# Substitutions in an antibody Fv modelled against a Clostridium acyl carrier protein

The target, an acyl carrier protein from Clostridium: MNGGNNMNELEKKYREVLAERLEIDATEIDMKKSFPYDYDIDSLDTVGIMMQLEREFTITLDKENVEKIANVEDLYNLLVNTIDANSSQEA

The starting Fv: VH: QVQLQQSGAELVRPGTSVKMSCKAAGYTSTHSAAGWIKQRPGHGLEWIGDILADVGFVNYNEKFKVKATLTADTSSVTAYMQLSSLTSEDSAIYYCTRGDPSHLGYWGQGTLVTVSA VL: DIVMTQSPSSLAMSVGQKVTLSCKSSQSLFDNPWGRNALAWYQQKPGQSPKMLVYFASTRASGVPDRFIGSGSGTDFTLTISSVQAEDLADYFCQQAIGLTITFGAGTKLELK

The modelled site was mostly helical. It included a hydrophobic patch (L44, V47, M51), an acidic cluster (D40, D42, D45), and E20, R21, P36 and Y37. Antibody residues are labelled heavy-chain or light-chain and numbered sequentially along each chain; unlabelled residues are the target's.

Every structure here was computed, and each statement about binding rests on a predicted rating of the interface, not on a measurement. A script made each candidate from the incumbent, the best design up to that point.

## CDR-H2 and the hydrophobic patch

Heavy-chain F57Q with N59Y was predicted to weaken binding. Heavy-chain F57 had rested against L44, V47 and M51, while heavy-chain N59 only grazed L44. The candidate could not be placed reliably, so its contacts were unknown. Losing an aromatic ring from a hydrophobic surface was a plausible cause, though the two substitutions were not separated.

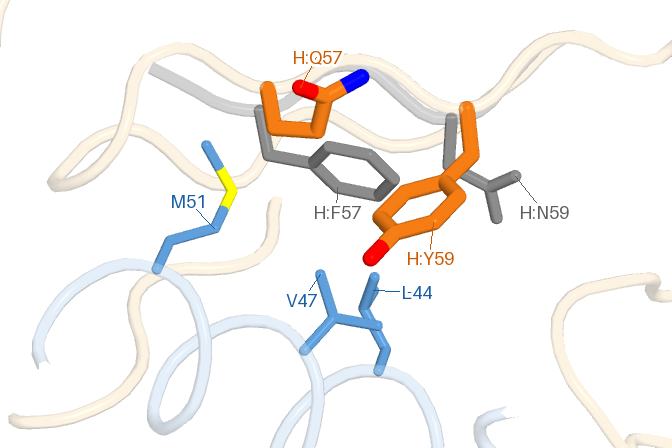
Heavy-chain F57Q and N59Y laid onto the earlier pose by L44, V47 and M51, with old side chains gray, new ones orange and target residues blue. Each close-up shows one of several predicted models, with close polar atoms joined by dashes; the text goes by what most predictions agree on, which may be fewer bonds.

## CDR-H3 and the acidic cluster

With heavy-chain D100K, predicted affinity rose sharply. The aspartate had sat close to D42 and D45, negative charge against negative charge, whereas the lysine formed a salt bridge with D45. One substitution thus appeared to turn repulsion into attraction. This candidate became the incumbent.

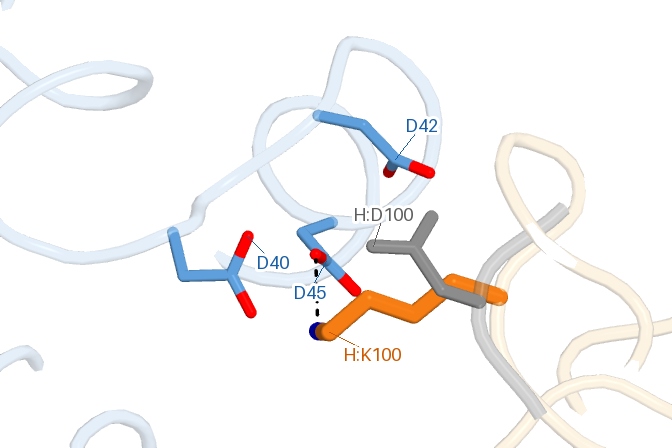
Heavy-chain D100K with D40, D42 and D45.

Heavy-chain H31E with K100R scored far below the incumbent. The arginine kept the D45 salt bridge, added one to D40, hydrogen-bonded to the D40 backbone and lay against D40 and I41. Heavy-chain H31, however, had hydrogen-bonded to E20 and R21, and the glutamate made no lasting contact. That loss, perhaps with repulsion from E20, seemed the likelier cause, although neither substitution was tried alone.

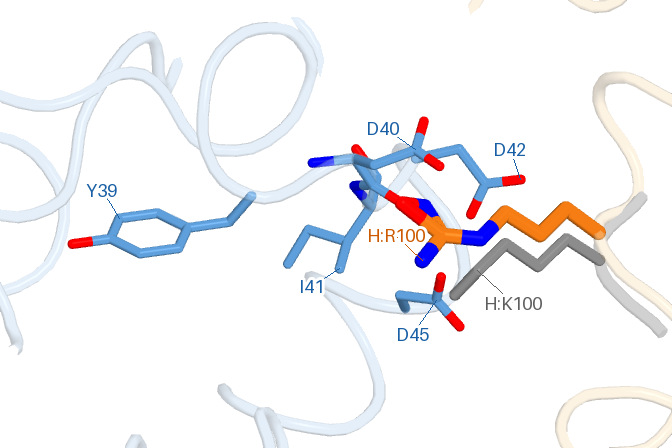
Heavy-chain K100R with D40, I41, D42 and D45.

Predicted affinity fell when heavy-chain K100L was paired with light-chain G35M. The leucine touched I41 and D42 but could not form the salt bridge to D45. The methionine kept glycine's backbone hydrogen bond to Y37 and added side-chain packing there, and heavy-chain V55 gained a backbone hydrogen bond to R55. These additions apparently did not repay the lost charge pair.

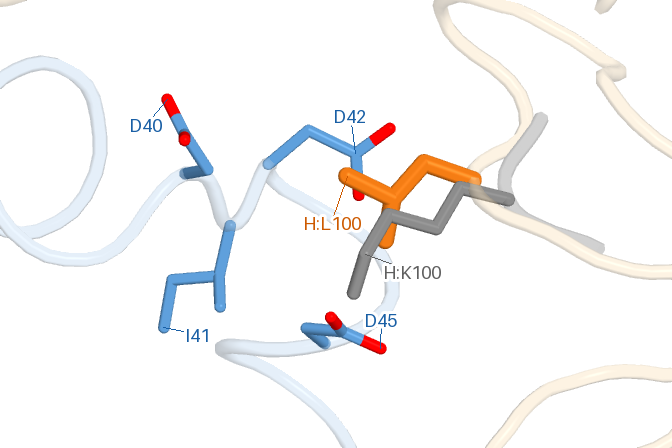
Heavy-chain K100L with D40, I41, D42 and D45.

## Light-chain contacts at V66 and Y37

Light-chain G99T with L100M left predicted affinity about the same, and the incumbent stayed. The glycine had only brushed S43 and E67, and the threonine found no steady partner. The methionine covered S43, L44, V47 and V66 as the leucine had, suggesting that another flexible hydrophobic side chain could serve. Heavy-chain V55 again picked up the backbone bond to R55.

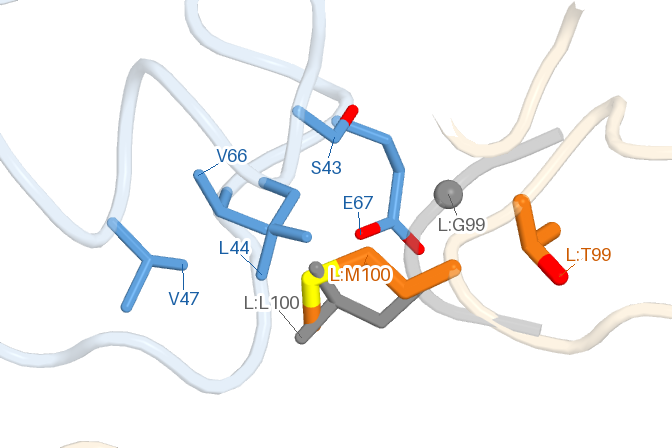
Light-chain G99T and L100M with S43, L44, V47, V66 and E67.

Light-chain R36K scored level with the incumbent and was not kept. The lysine leaned on Y37, which the arginine had scarcely reached, but this extra contact, with the charge unchanged, brought no evident benefit.

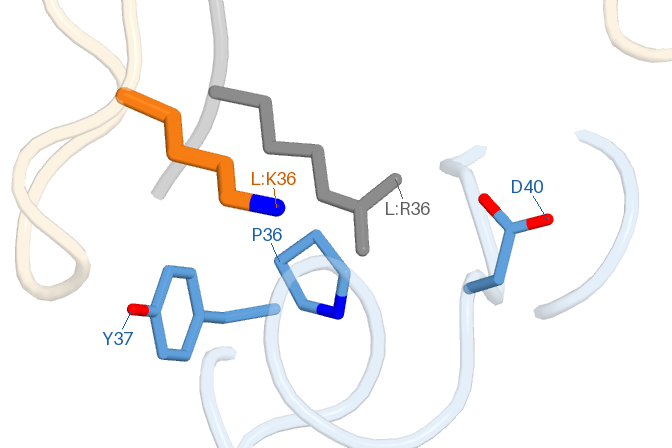
Light-chain R36K with P36, Y37 and D40.

## Around L44 and M51

Heavy-chain F57Y made no appreciable difference to predicted binding and was set aside. Tyrosine covered L44, V47 and M51 just as phenylalanine had. The ring seemed to be what mattered, with the hydroxyl merely tolerated.

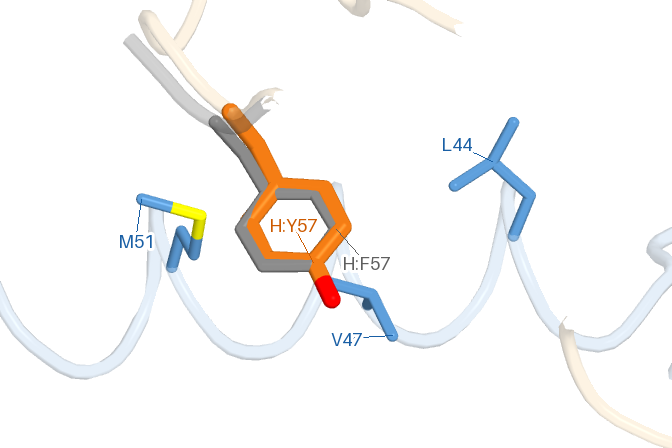
Heavy-chain F57Y with L44, V47 and M51.

Heavy-chain L52E was predicted to weaken binding greatly. The leucine had packed against L44, and with glutamate no dependable pose emerged. Burying a charge against a hydrophobic side chain is costly, which may explain why altering one small contact mattered so much.

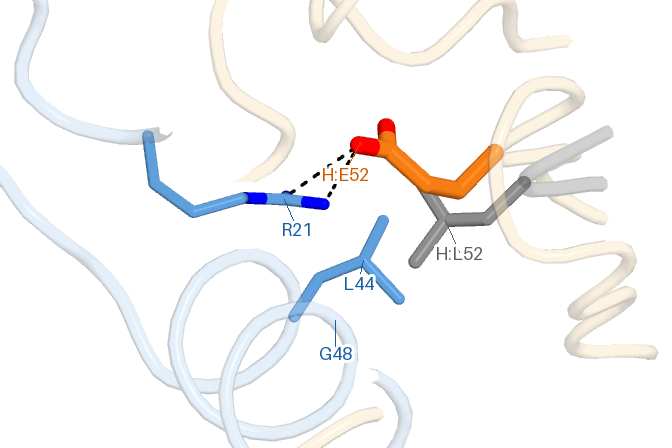
Heavy-chain L52E with R21, L44 and G48.

For light-chain G35L with L100E, predicted affinity was lower. The new leucine lay against Y37 but lost glycine's backbone hydrogen bond, and the glutamate held none of the contacts with S43, L44, V47 and V66. Light-chain W34 gained contacts with D40 and I41, while light-chain P33 left A70. The uncovered hydrophobic surface probably contributed, but either substitution could have been responsible.

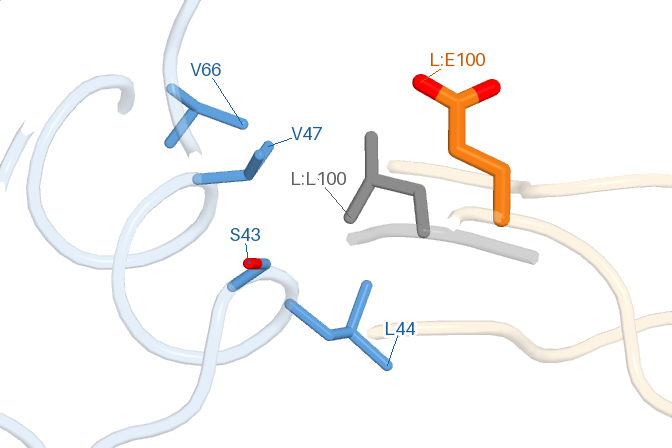
Light-chain L100E with S43, L44, V47 and V66.

Heavy-chain L52S with light-chain L100R scored far below the incumbent. Both leucines had touched L44; one became small and polar, the other long and charged. The model gave no trustworthy pose, consistent with L44 needing nonpolar neighbours.

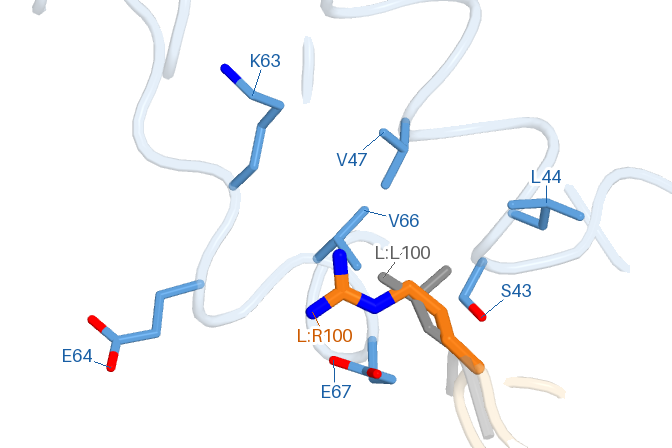
Light-chain L100R with S43, L44, V47, V66 and E67.

Predicted affinity fell steeply with heavy-chain F57E and light-chain L100F. Both original residues had contacted L44 and V47, and the candidate's placement was too uncertain to read. A charge on the patch was the obvious suspect, but the rigid phenylalanine might also have fitted poorly where leucine and methionine had been accommodated.

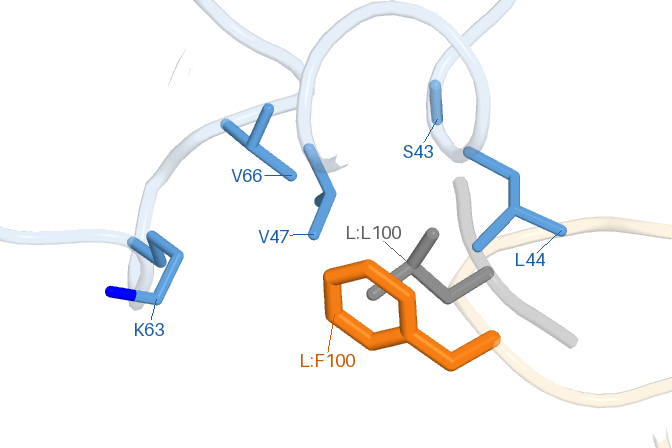
Light-chain L100F with S43, L44, V47 and V66.

Heavy-chain V55N was predicted to weaken binding. Asparagine still touched M51, as valine had, but a polar amide was presumably a poorer partner for methionine. Heavy-chain H31 also lost its hydrogen bond to R21, so the effect may have extended beyond the substituted position.

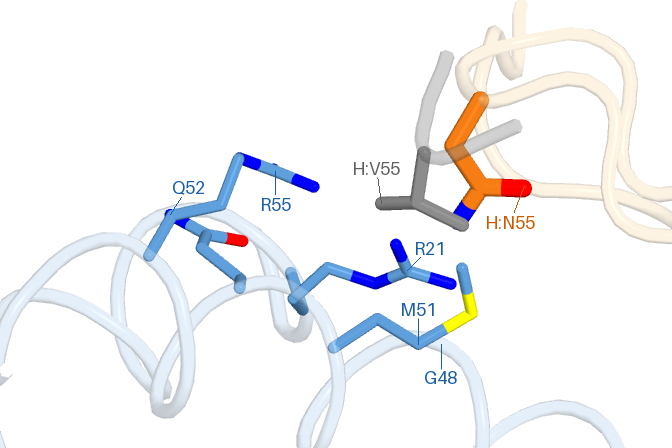
Heavy-chain V55N with R21, G48, M51 and R55.

## CDR-L1 and CDR-H3 along S34 to D42

With light-chain W34V, predicted affinity held steady, and the incumbent remained. In the incumbent the tryptophan rested on P36, and the much smaller valine did likewise. The large ring therefore seemed to add little.

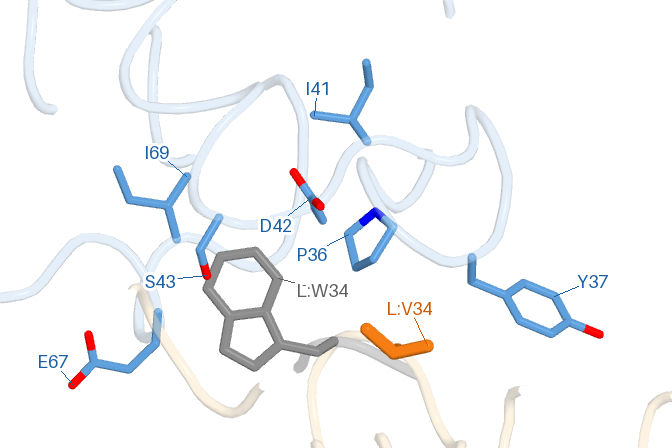
Light-chain W34V with P36, Y37, I41 and D42.

Heavy-chain P101S was predicted to strengthen binding. Proline had packed against L44, whereas serine hydrogen-bonded to D42 through both backbone and side chain. Proline has neither a backbone NH nor a hydroxyl, so the substitution supplied donors suited to an aspartate. Heavy-chain A33 now contacted L44, perhaps making up for the proline. The candidate became the incumbent, with heavy-chain K100 retained.

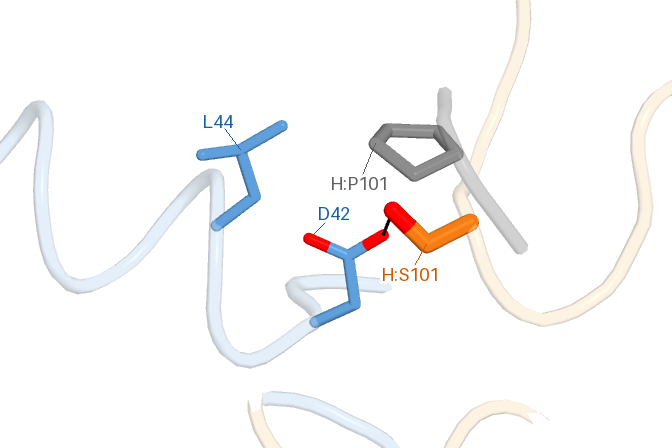
Heavy-chain P101S with D42 and L44.

Light-chain W34Y with R36K scored above that incumbent and replaced it. The tryptophan had by then been touching P36 and I41; the tyrosine instead lay against S34, Y37 and A70 and hydrogen-bonded to N71. The lysine contacted Y37, as the arginine now did too, and light-chain P33 lost its contact with A70. Light-chain R36K had been neutral in an earlier background, making the tyrosine the likelier contributor, though it was never tested alone.

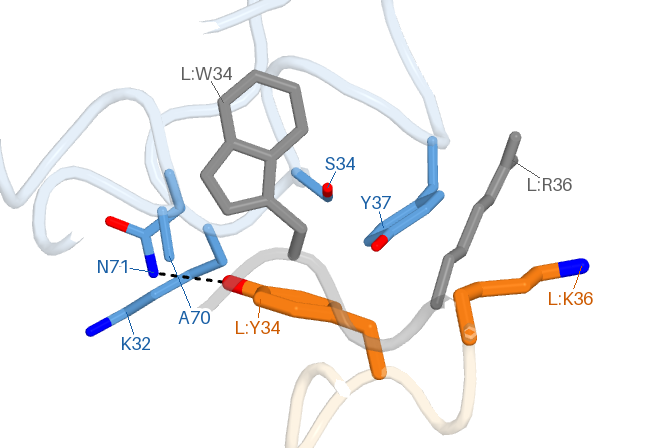
Light-chain W34Y and R36K with S34, Y37, A70 and N71, the old binder laid onto the new pose.

## The interface as a whole

The best design carried heavy-chain D100K and P101S with light-chain W34Y and R36K. Its predicted affinity was far higher than that of the starting Fv, and its modelled interface was of moderate confidence.

Its sequence: VH: QVQLQQSGAELVRPGTSVKMSCKAAGYTSTHSAAGWIKQRPGHGLEWIGDILADVGFVNYNEKFKVKATLTADTSSVTAYMQLSSLTSEDSAIYYCTRGKSSHLGYWGQGTLVTVSA VL: DIVMTQSPSSLAMSVGQKVTLSCKSSQSLFDNPYGKNALAWYQQKPGQSPKMLVYFASTRASGVPDRFIGSGSGTDFTLTISSVQAEDLADYFCQQAIGLTITFGAGTKLELK

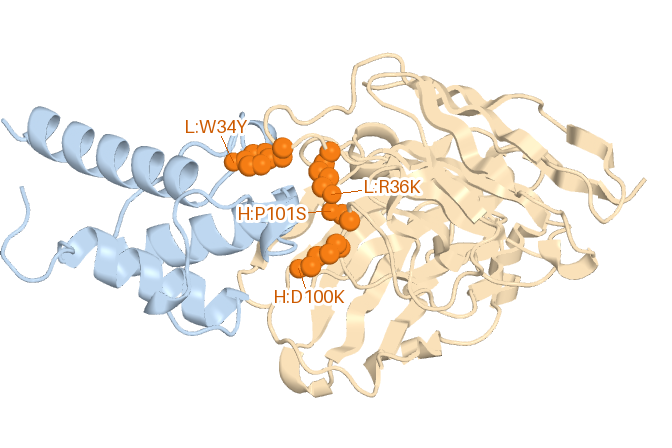
The whole final complex, with the target pale blue, the Fv pale orange and side chains that differ from the start as orange spheres.

The predictions favored hydrophobic cover for L44, V47, M51 and V66: leucine at heavy-chain 52, valine at heavy-chain 55, phenylalanine or tyrosine at heavy-chain 57, and leucine or methionine at light-chain 100. At the acidic cluster they favored a positive charge at heavy-chain 100, paired with D45, and a hydrogen-bond donor at heavy-chain 101 for D42. At the edges, the best design kept heavy-chain H31 on E20 and R21 and heavy-chain D54 paired with R21, and placed a tyrosine at light-chain 34 within reach of Y37 and N71.

On these predictions, the things to avoid were an acidic residue facing D42 and D45, the loss of the heavy-chain H31 hydrogen bonds and, most consistently, charged or small polar side chains in place of those covering the hydrophobic patch.